Mutations in a nanobody directed at an actinomycete biotin attachment protein

The target is a biotin attachment protein from Actinomycetes, possibly a single domain of it. The nanobody meets a surface of strands and loops that mixes hydrophobic and acidic side chains. Every statement about binding is inferred from computed structures, and nothing has been measured.

Target sequence: MTDVLFPQMSDRPDATGVIVTWFVQSGETVAEDALIAEVALDKVDAEVLAPASGVITLVAAEDQEVPLGSVIATIA

Starting nanobody: QVQLQESGGGLVQPGGSLRLSCAASGSISGLDQMGWYRQPPGKQREWVATIYRSGPTFYADSVKGRFAISRDNAKNTVYLQMNDLKPEDTAVYYCNAIRDDVVSWGQGTQVTVSS

A model of the two together, with the target as the first chain:
Amino acid sequence: MTDVLFPQMSDRPDATGVIVTWFVQSGETVAEDALIAEVALDKVDAEVLAPASGVITLVAAEDQEVPLGSVIATIA
Amino acid sequence: QVQLQESGGGLVQPGGSLRLSCAASGSISGLDQMGWYRQPPGKQREWVATIYRSGPTFYADSVKGRFAISRDNAKNTVYLQMNDLKPEDTAVYYCNAIRDDVVSWGQGTQVTVSS
Repeated sequence: MTDVLFPQMSDRPDATGVIVTWFVQSGETVAEDALIAEVALDKVDAEVLAPASGVITLVAAEDQEVPLGSVIATIA
Repeated sequence: QVQLQESGGGLVQPGGSLRLSCAASGSISGLDQMGWYRQPPGKQREWVATIYRSGPTFYADSVKGRFAISRDNAKNTVYLQMNDLKPEDTAVYYCNAIRDDVVSWGQGTQVTVSS
């Protein structure tokens, strides 16, 4: 099982961001480096790529404020 | 790489309260964050709450106002106080800890809120 973390988009130690869009659904098979989400902090966007191949499970929802570095999905 | 053990789960009536504990095998003061996730029956794991090393706490919308995460560095333990429990809060609750992007997970504790 590989954890997908919200990317470090800020030097602030207690920063949060949001998942703008999930491009995949829980239960979907993804390839390593596939684009799986767009995330944002303040007015800056970033892409999240799958760190491994496997079946993804989304643990954080779109538009939910989440801590940077927290687990937002798992791939098995 | 810290080892984590959850405890404090059980059966509770709607409207009740439980306090979960997550005991770490070592000092938690050096971890970047600790958090709680839950897996409802037949569903996928979902995020519940996080506490940063510096102290700020964050919650999923579904639990905000009802749950409180806290920690005791002297006891190397993180807590989840769950109030006003609802049947939809029924799940296995997992704690995790993150240091330098390395994630450690506990084994889980069952919380059942019977309607």

Residues are numbered sequentially along each chain, without an antibody numbering scheme, and all mutations are in the nanobody. Initially, its CDR2 lies against target Asp14, Thr16 and Pro67, and its CDR3 against target Asp3, Leu5 and Val71. Framework residues Tyr37, Trp47 and Trp105 add aromatic packing.

Step 1. Pro56Ser/Phe58Tyr is predicted to be neutral, and the starting design stays. Both new CDR2 hydroxyls hydrogen-bond to target Asp14, Ser56 to its side chain and Tyr58 to its backbone, and nanobody Ser54 adds another bond. Position 58 loses its packing on target Pro67, which may offset these gains.

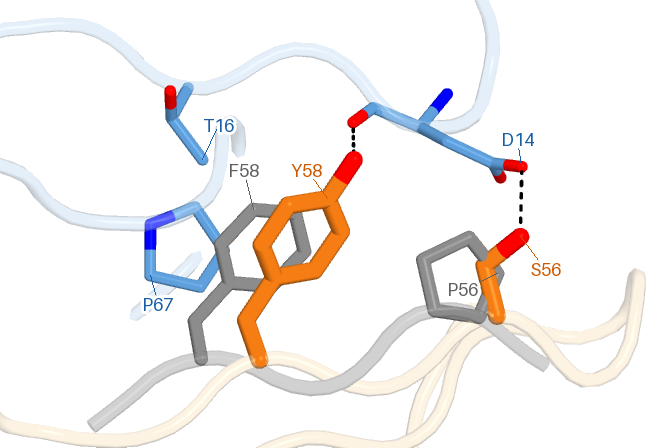
Pro56Ser/Phe58Tyr beside target Asp14, Thr16 and Pro67, with old side chains gray, new ones orange and target residues blue. In every panel, a dashed line is a polar contact in that particular model; the text counts only contacts that most of the models share.

Step 2. Tyr52Pro/Asp101Gln/Val103Ile ranks lower and is dropped. No reliable complex is predicted. Proline cannot reproduce the packing of Tyr52 or its hydrogen bonds to the backbone of target Ala15 and Leu68. That is a plausible cause, although the CDR3 changes near target Leu5 may contribute.

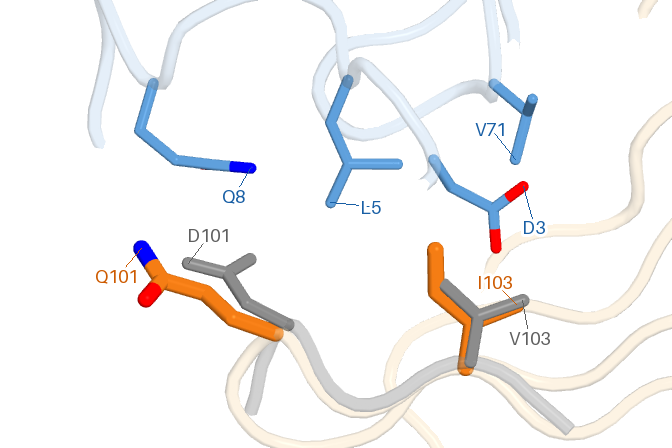
Asp101Gln and Val103Ile with target Asp3, Leu5, Gln8 and Val71.

Step 3. With Gln33Leu/Val103Ala, computed binding goes up, giving a new best design so far. In CDR1, a hydrogen bond to the backbone of target Leu68 gives way to leucine packing on target Gly69, whose lack of a side chain leaves room for close approach. Ala103 touches only target Asp3, while nanobody Ile98 takes up the contact with target Leu5. Neither mutation can be credited alone.

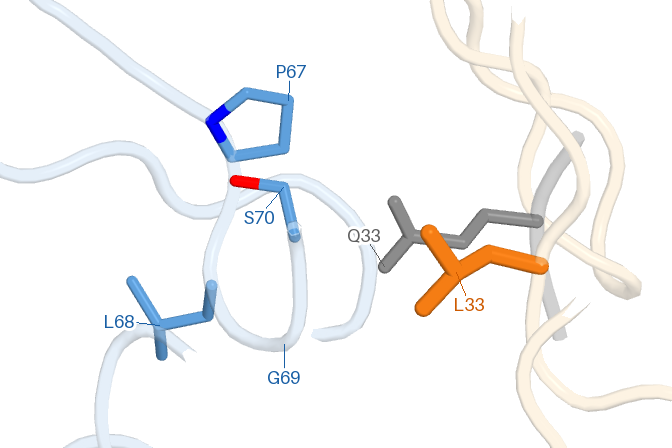
Gln33Leu with target Pro67, Leu68, Gly69 and Ser70.

Step 4. Leu33Phe/Phe58Tyr is predicted to bind far worse and is discarded. The model cannot place the nanobody with confidence. Since Tyr58 was tolerated in step 1, suspicion falls on the rigid ring of Phe33, which may not fit against target Gly69.

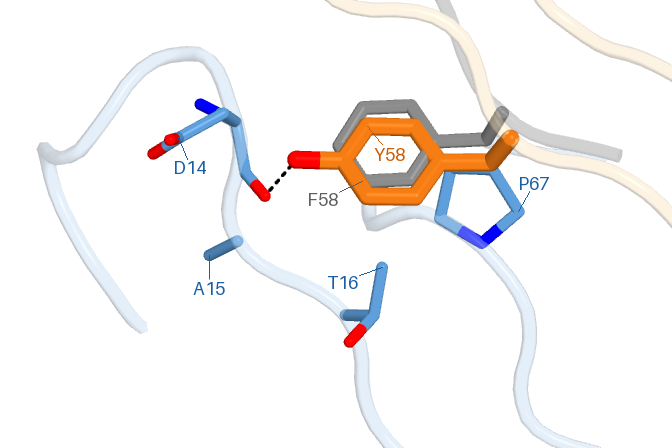
Phe58Tyr with target Asp14, Ala15, Thr16 and Pro67.

Step 5. Leu33Met/Phe58Met leaves computed binding about level and is not kept. Flexible, nonpolar Met33 packs on target Gly69 as leucine did. Met58 still covers target Thr16 and Pro67 but no longer Asp14, and nanobody Tyr52 loses its bond to target Leu68. The model seems to tolerate these losses.

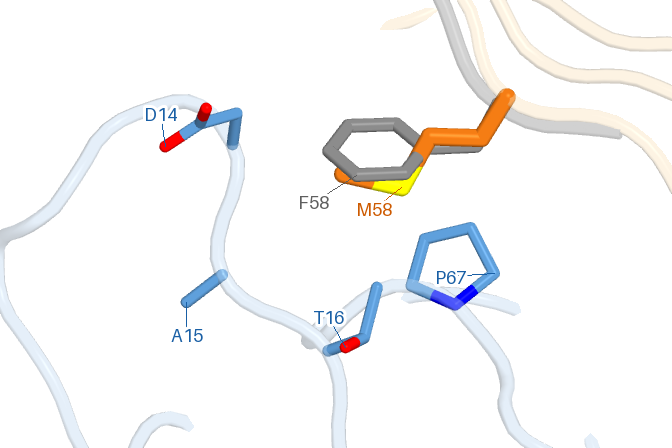
Phe58Met with target Asp14, Ala15, Thr16 and Pro67.

Step 6. Leu33Asn/Phe58Tyr is much less likely to bind, by the model, and is rejected. No dependable binding geometry emerges. Asparagine may be too polar to pack on target Gly69 like leucine, and too short to reach the target backbone like the original glutamine.

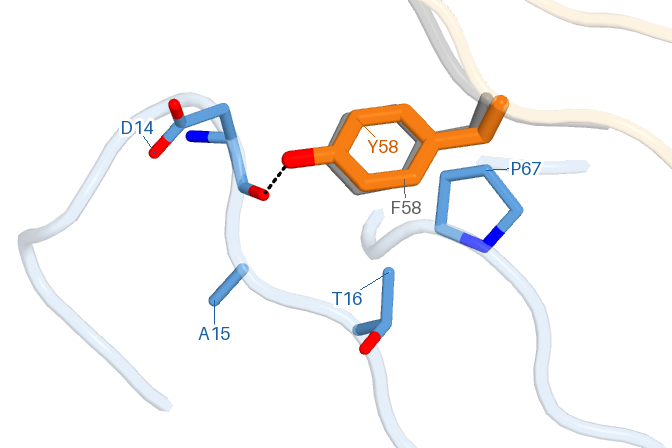
Phe58Tyr near target Asp14, Ala15, Thr16 and Pro67.

Step 7. For Leu33Asn/Ile98Gln, computed binding goes down sharply, so the step 3 design stays. The placement is again uncertain. Polar amides replace the nonpolar side chains that packed on target Gly69 and Leu5, and either loss could be responsible.

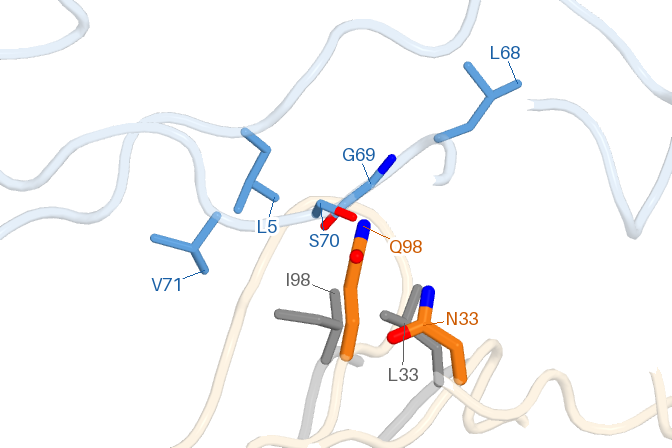
Leu33Asn/Ile98Gln with target Leu5, Leu68, Gly69, Ser70 and Val71.

Step 8. Thr50Asn/Asn96Leu ranks far lower and is set aside. It yields no trustworthy complex. Thr50 of CDR2 had packed on target Pro67, while Asn96 of CDR3 only grazed target Val71. Asparagine may suit the nonpolar proline ring poorly, but the two effects cannot be separated.

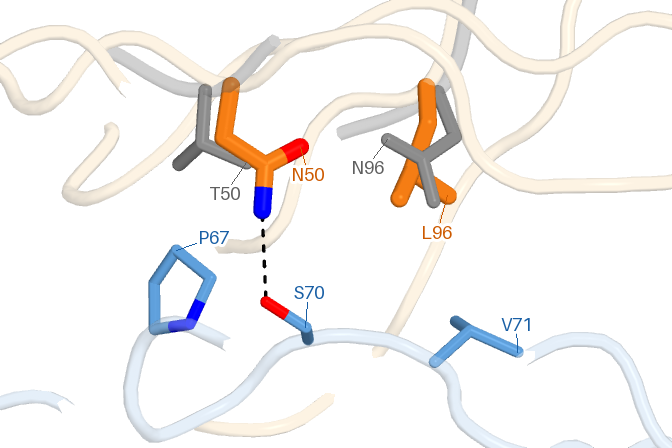
Thr50Asn/Asn96Leu with target Pro67, Ser70 and Val71.

Step 9. Tyr52His/Phe58Tyr ranks about the same and is not adopted. The smaller His52 gives up tyrosine's contacts with target Asp14, Ala15, Pro67 and Leu68, but packs on target Pro13 and bonds to its backbone. New backbone hydrogen bonds from Tyr58 to target Asp14 and from nanobody Trp47 to target Val59 may compensate.

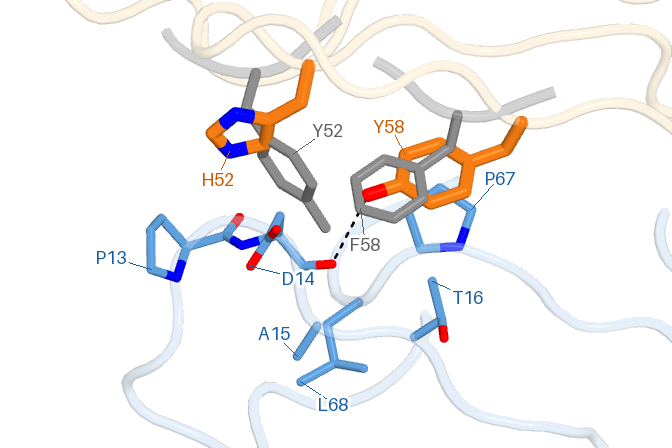
Tyr52His/Phe58Tyr with target Pro13 to Thr16, Pro67 and Leu68.

Step 10. Pro56Ala/Phe58Tyr is predicted to be strongly deleterious and is dropped. The nanobody has no well-defined position on the target. Alanine offers target Asp14 neither the ring of proline nor the hydroxyl of serine, which may explain the contrast with step 1.

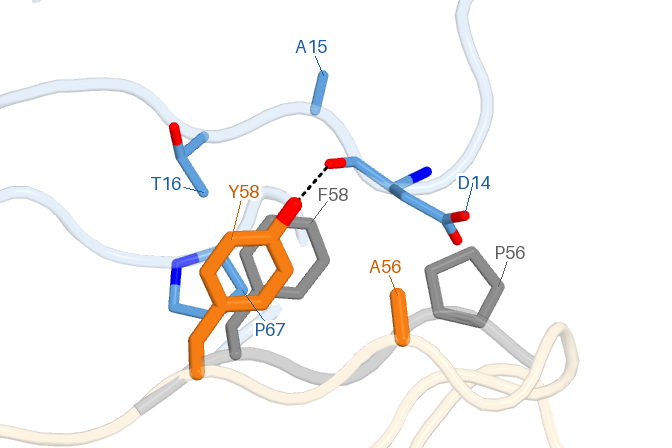
Pro56Ala/Phe58Tyr with target Asp14, Ala15, Thr16 and Pro67.

Step 11. Phe58Tyr/Ile98Val/Arg99Lys is predicted to bind better, and all three mutations are carried forward. Tyr58 gains the hydrogen bond to the backbone of target Asp14 and keeps its packing on target Thr16, though not on Pro67. In CDR3, the shorter Val98 only brushes target Leu5 and Gly69, and position 99 makes no lasting contact before or after. The new bond may help, but its effect is not isolated.

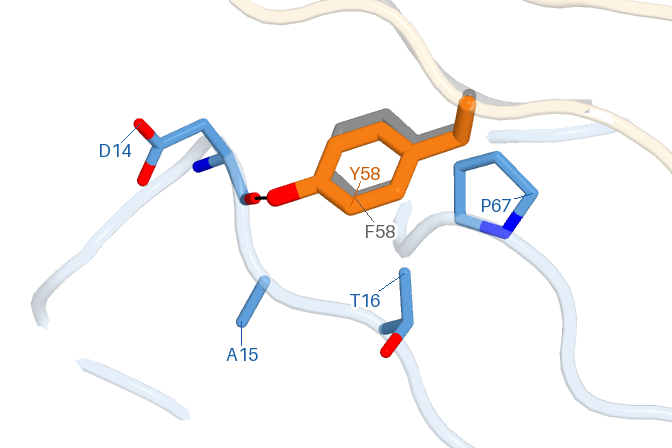
Phe58Tyr beside target Asp14, Ala15, Thr16 and Pro67.

Step 12. Gly30Ser/Thr57Ile ranks higher and becomes the best design so far. Neither position, in CDR1 and CDR2 respectively, touches the target consistently. Elsewhere, Tyr52 bonds to the backbone of target Pro13, Ser54 bonds to target Asp14, and Tyr58 packs on target Pro67. This suggests an indirect effect on loop shape.

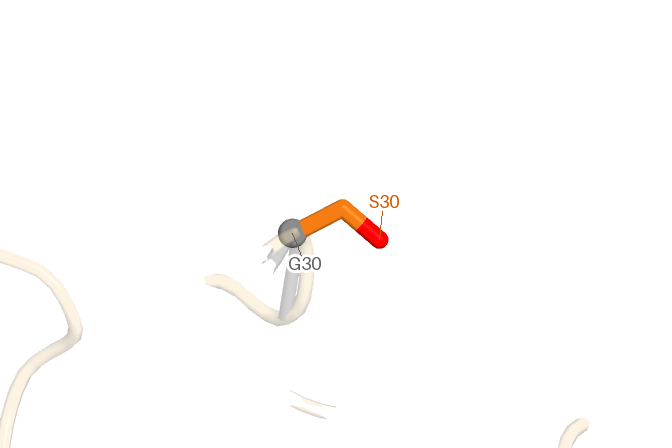
Gly30Ser, with no target residue close enough to be drawn.

Step 13. Asp101Ile alone makes computed binding go down steeply and is rejected. Both residues make only marginal contact with target Leu5, so the added hydrophobicity gains no packing. Framework Gln44 shifts from target Leu58 to target Thr57, losing a backbone hydrogen bond. The contacts do not clearly explain so large a drop.

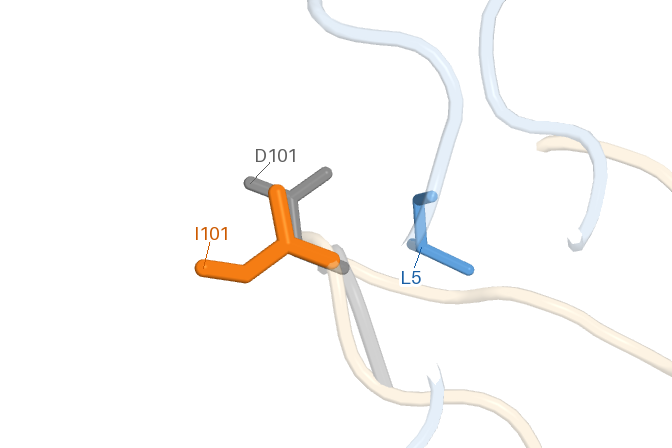
Asp101Ile with target Leu5.

Step 14. Tyr58Leu/Val98His is far less likely to bind, by the model, and is discarded. No convincing complex forms. Leucine cannot make the bond to target Asp14, but phenylalanine and methionine were tolerated without it. The branched shape of leucine, or a bulky, polar histidine near target Leu5, may matter more.

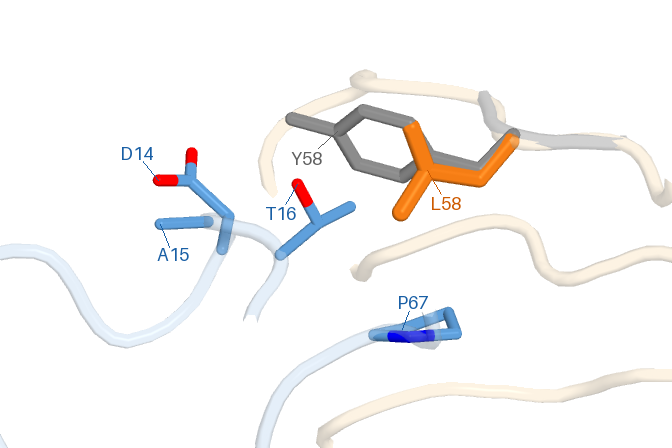
Tyr58Leu laid onto the earlier design's pose, with target Asp14, Ala15, Thr16 and Pro67.

Step 15. Thr50Met is predicted to bind much worse and is not kept. Methionine still packs on target Pro67, but Leu33 moves from target Gly69 to Ser70, Tyr52 loses its bond to target Pro13, and Gln44 stops packing on target Leu58. The longer side chain probably displaces the surrounding interface.

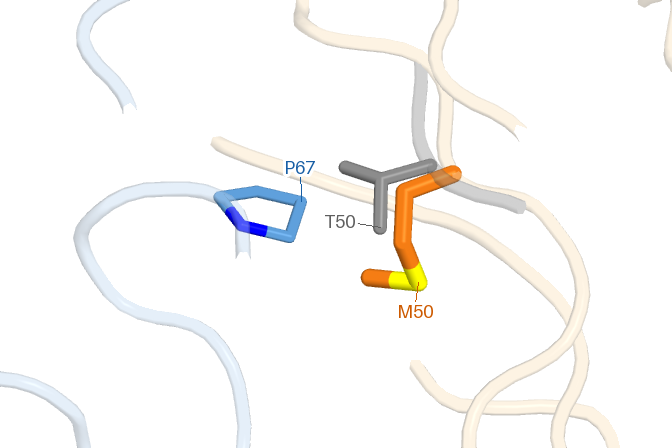
Thr50Met with target Pro67.

Step 16. Ser54Lys/Pro56Lys/Ala103Arg ranks far lower and is dropped. The model finds no reliable arrangement, even though the positive charges replace residues touching target Asp14 and Asp3. These long side chains may crowd sites that small residues had filled, outweighing any charge attraction.

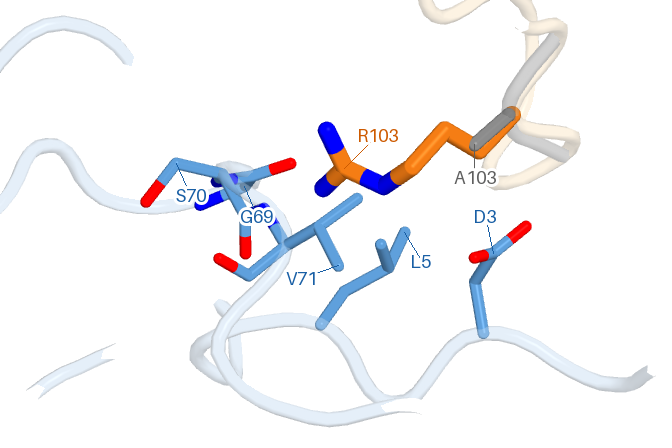
Ala103Arg laid onto the earlier design's pose, with target Asp3, Leu5, Gly69, Ser70 and Val71.

Step 17. Under Pro56Ile/Tyr58Phe/Asp101Thr, computed binding goes down markedly, and the step 12 design stays. Ile56 still packs on target Asp14, and Phe58 spreads over target Asp14, Ala15, Thr16 and Pro67 but loses the backbone hydrogen bond. Thr101 hardly reaches target Leu5. Given step 13, removing Asp101 may be part of the cost.

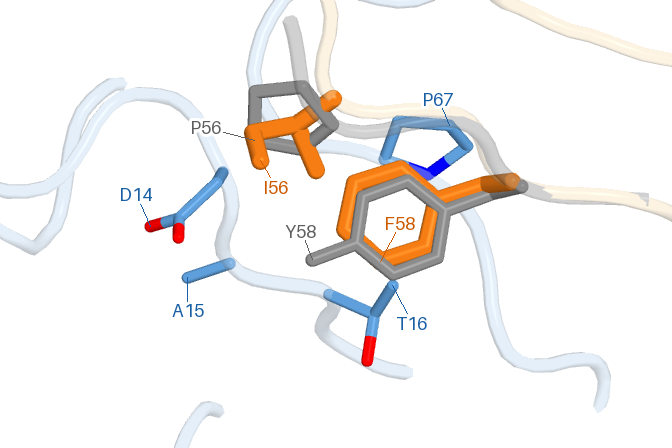
Pro56Ile and Tyr58Phe with target Asp14, Ala15, Thr16 and Pro67.

Step 18. Pro56Ser is predicted to be beneficial and is retained. Serine preserves the packing on target Asp14 and adds a hydrogen bond to it, a natural pairing of hydroxyl and carboxylate. This single mutation isolates a gain that was not apparent in the different background of step 1.

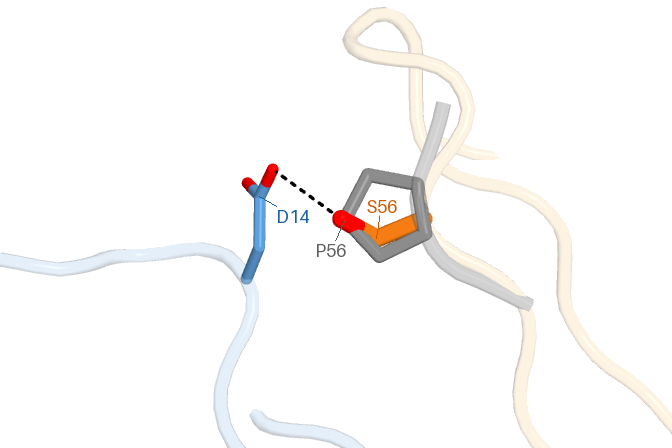
Pro56Ser with target Asp14.

Step 19. Tyr52Arg is predicted to bind far worse and is rejected. Arginine hydrogen-bonds to the backbone of target Pro13, Ala15 and Leu68, but loses the packing on target Pro67, and Gln44 loses its bond to target Leu58. Histidine also gave up Pro67, in a step with no net cost, so the charge or flexibility of arginine may be the larger problem.

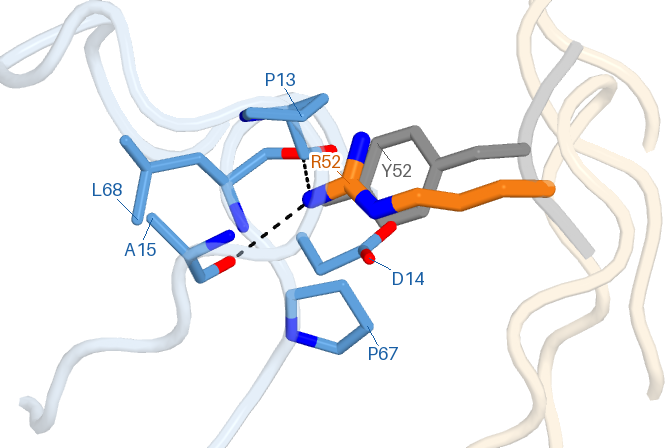
Tyr52Arg with target Pro13, Asp14, Ala15, Pro67 and Leu68.

The best design overall comes from step 18 and carries Gly30Ser/Gln33Leu/Pro56Ser/Thr57Ile/Phe58Tyr/Ile98Val/Arg99Lys/Val103Ala. It ranks far higher than the start, and its interface is predicted with confidence.

Final nanobody: QVQLQESGGGLVQPGGSLRLSCAASGSISSLDLMGWYRQPPGKQREWVATIYRSGSIYYADSVKGRFAISRDNAKNTVYLQMNDLKPEDTAVYYCNAVKDDVASWGQGTQVTVSS

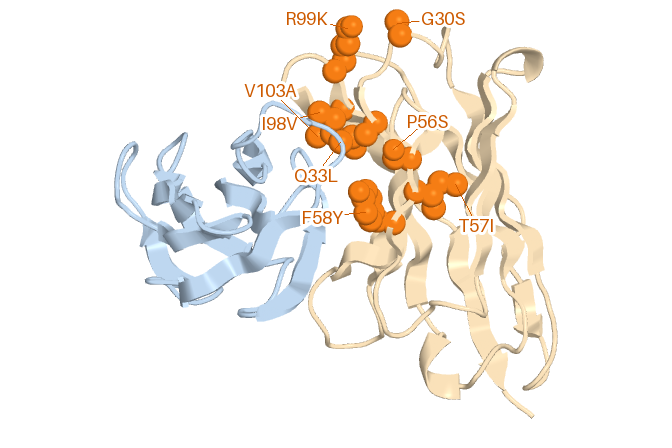
The final complex, with the target pale blue, the nanobody pale orange and side chains that differ from the start as orange spheres.

Against this target, the predictions favor a CDR2 that surrounds target Asp14 with hydroxyls, from Ser54, Ser56 and Tyr58, and covers target Pro67 with compact Thr50 and aromatic Tyr52 and Tyr58. They also favor a nonpolar, non-aromatic residue at nanobody position 33 against target Gly69, and a small one at 103 beside target Asp3. The unmutated framework carries the rest: Tyr37 on target Val59 and Val71, Trp47 on target Val66 and Pro67, Trp105 on target Asp3 and Val71, and Gln44 bonded to target Ser26 and Leu58.

Single mutations argue against methionine at nanobody position 50, arginine at 52 and isoleucine in place of Asp101. Combined mutations argue, less firmly, against phenylalanine or asparagine at 33, alanine or isoleucine at 56, and long, positive side chains facing the target's aspartates.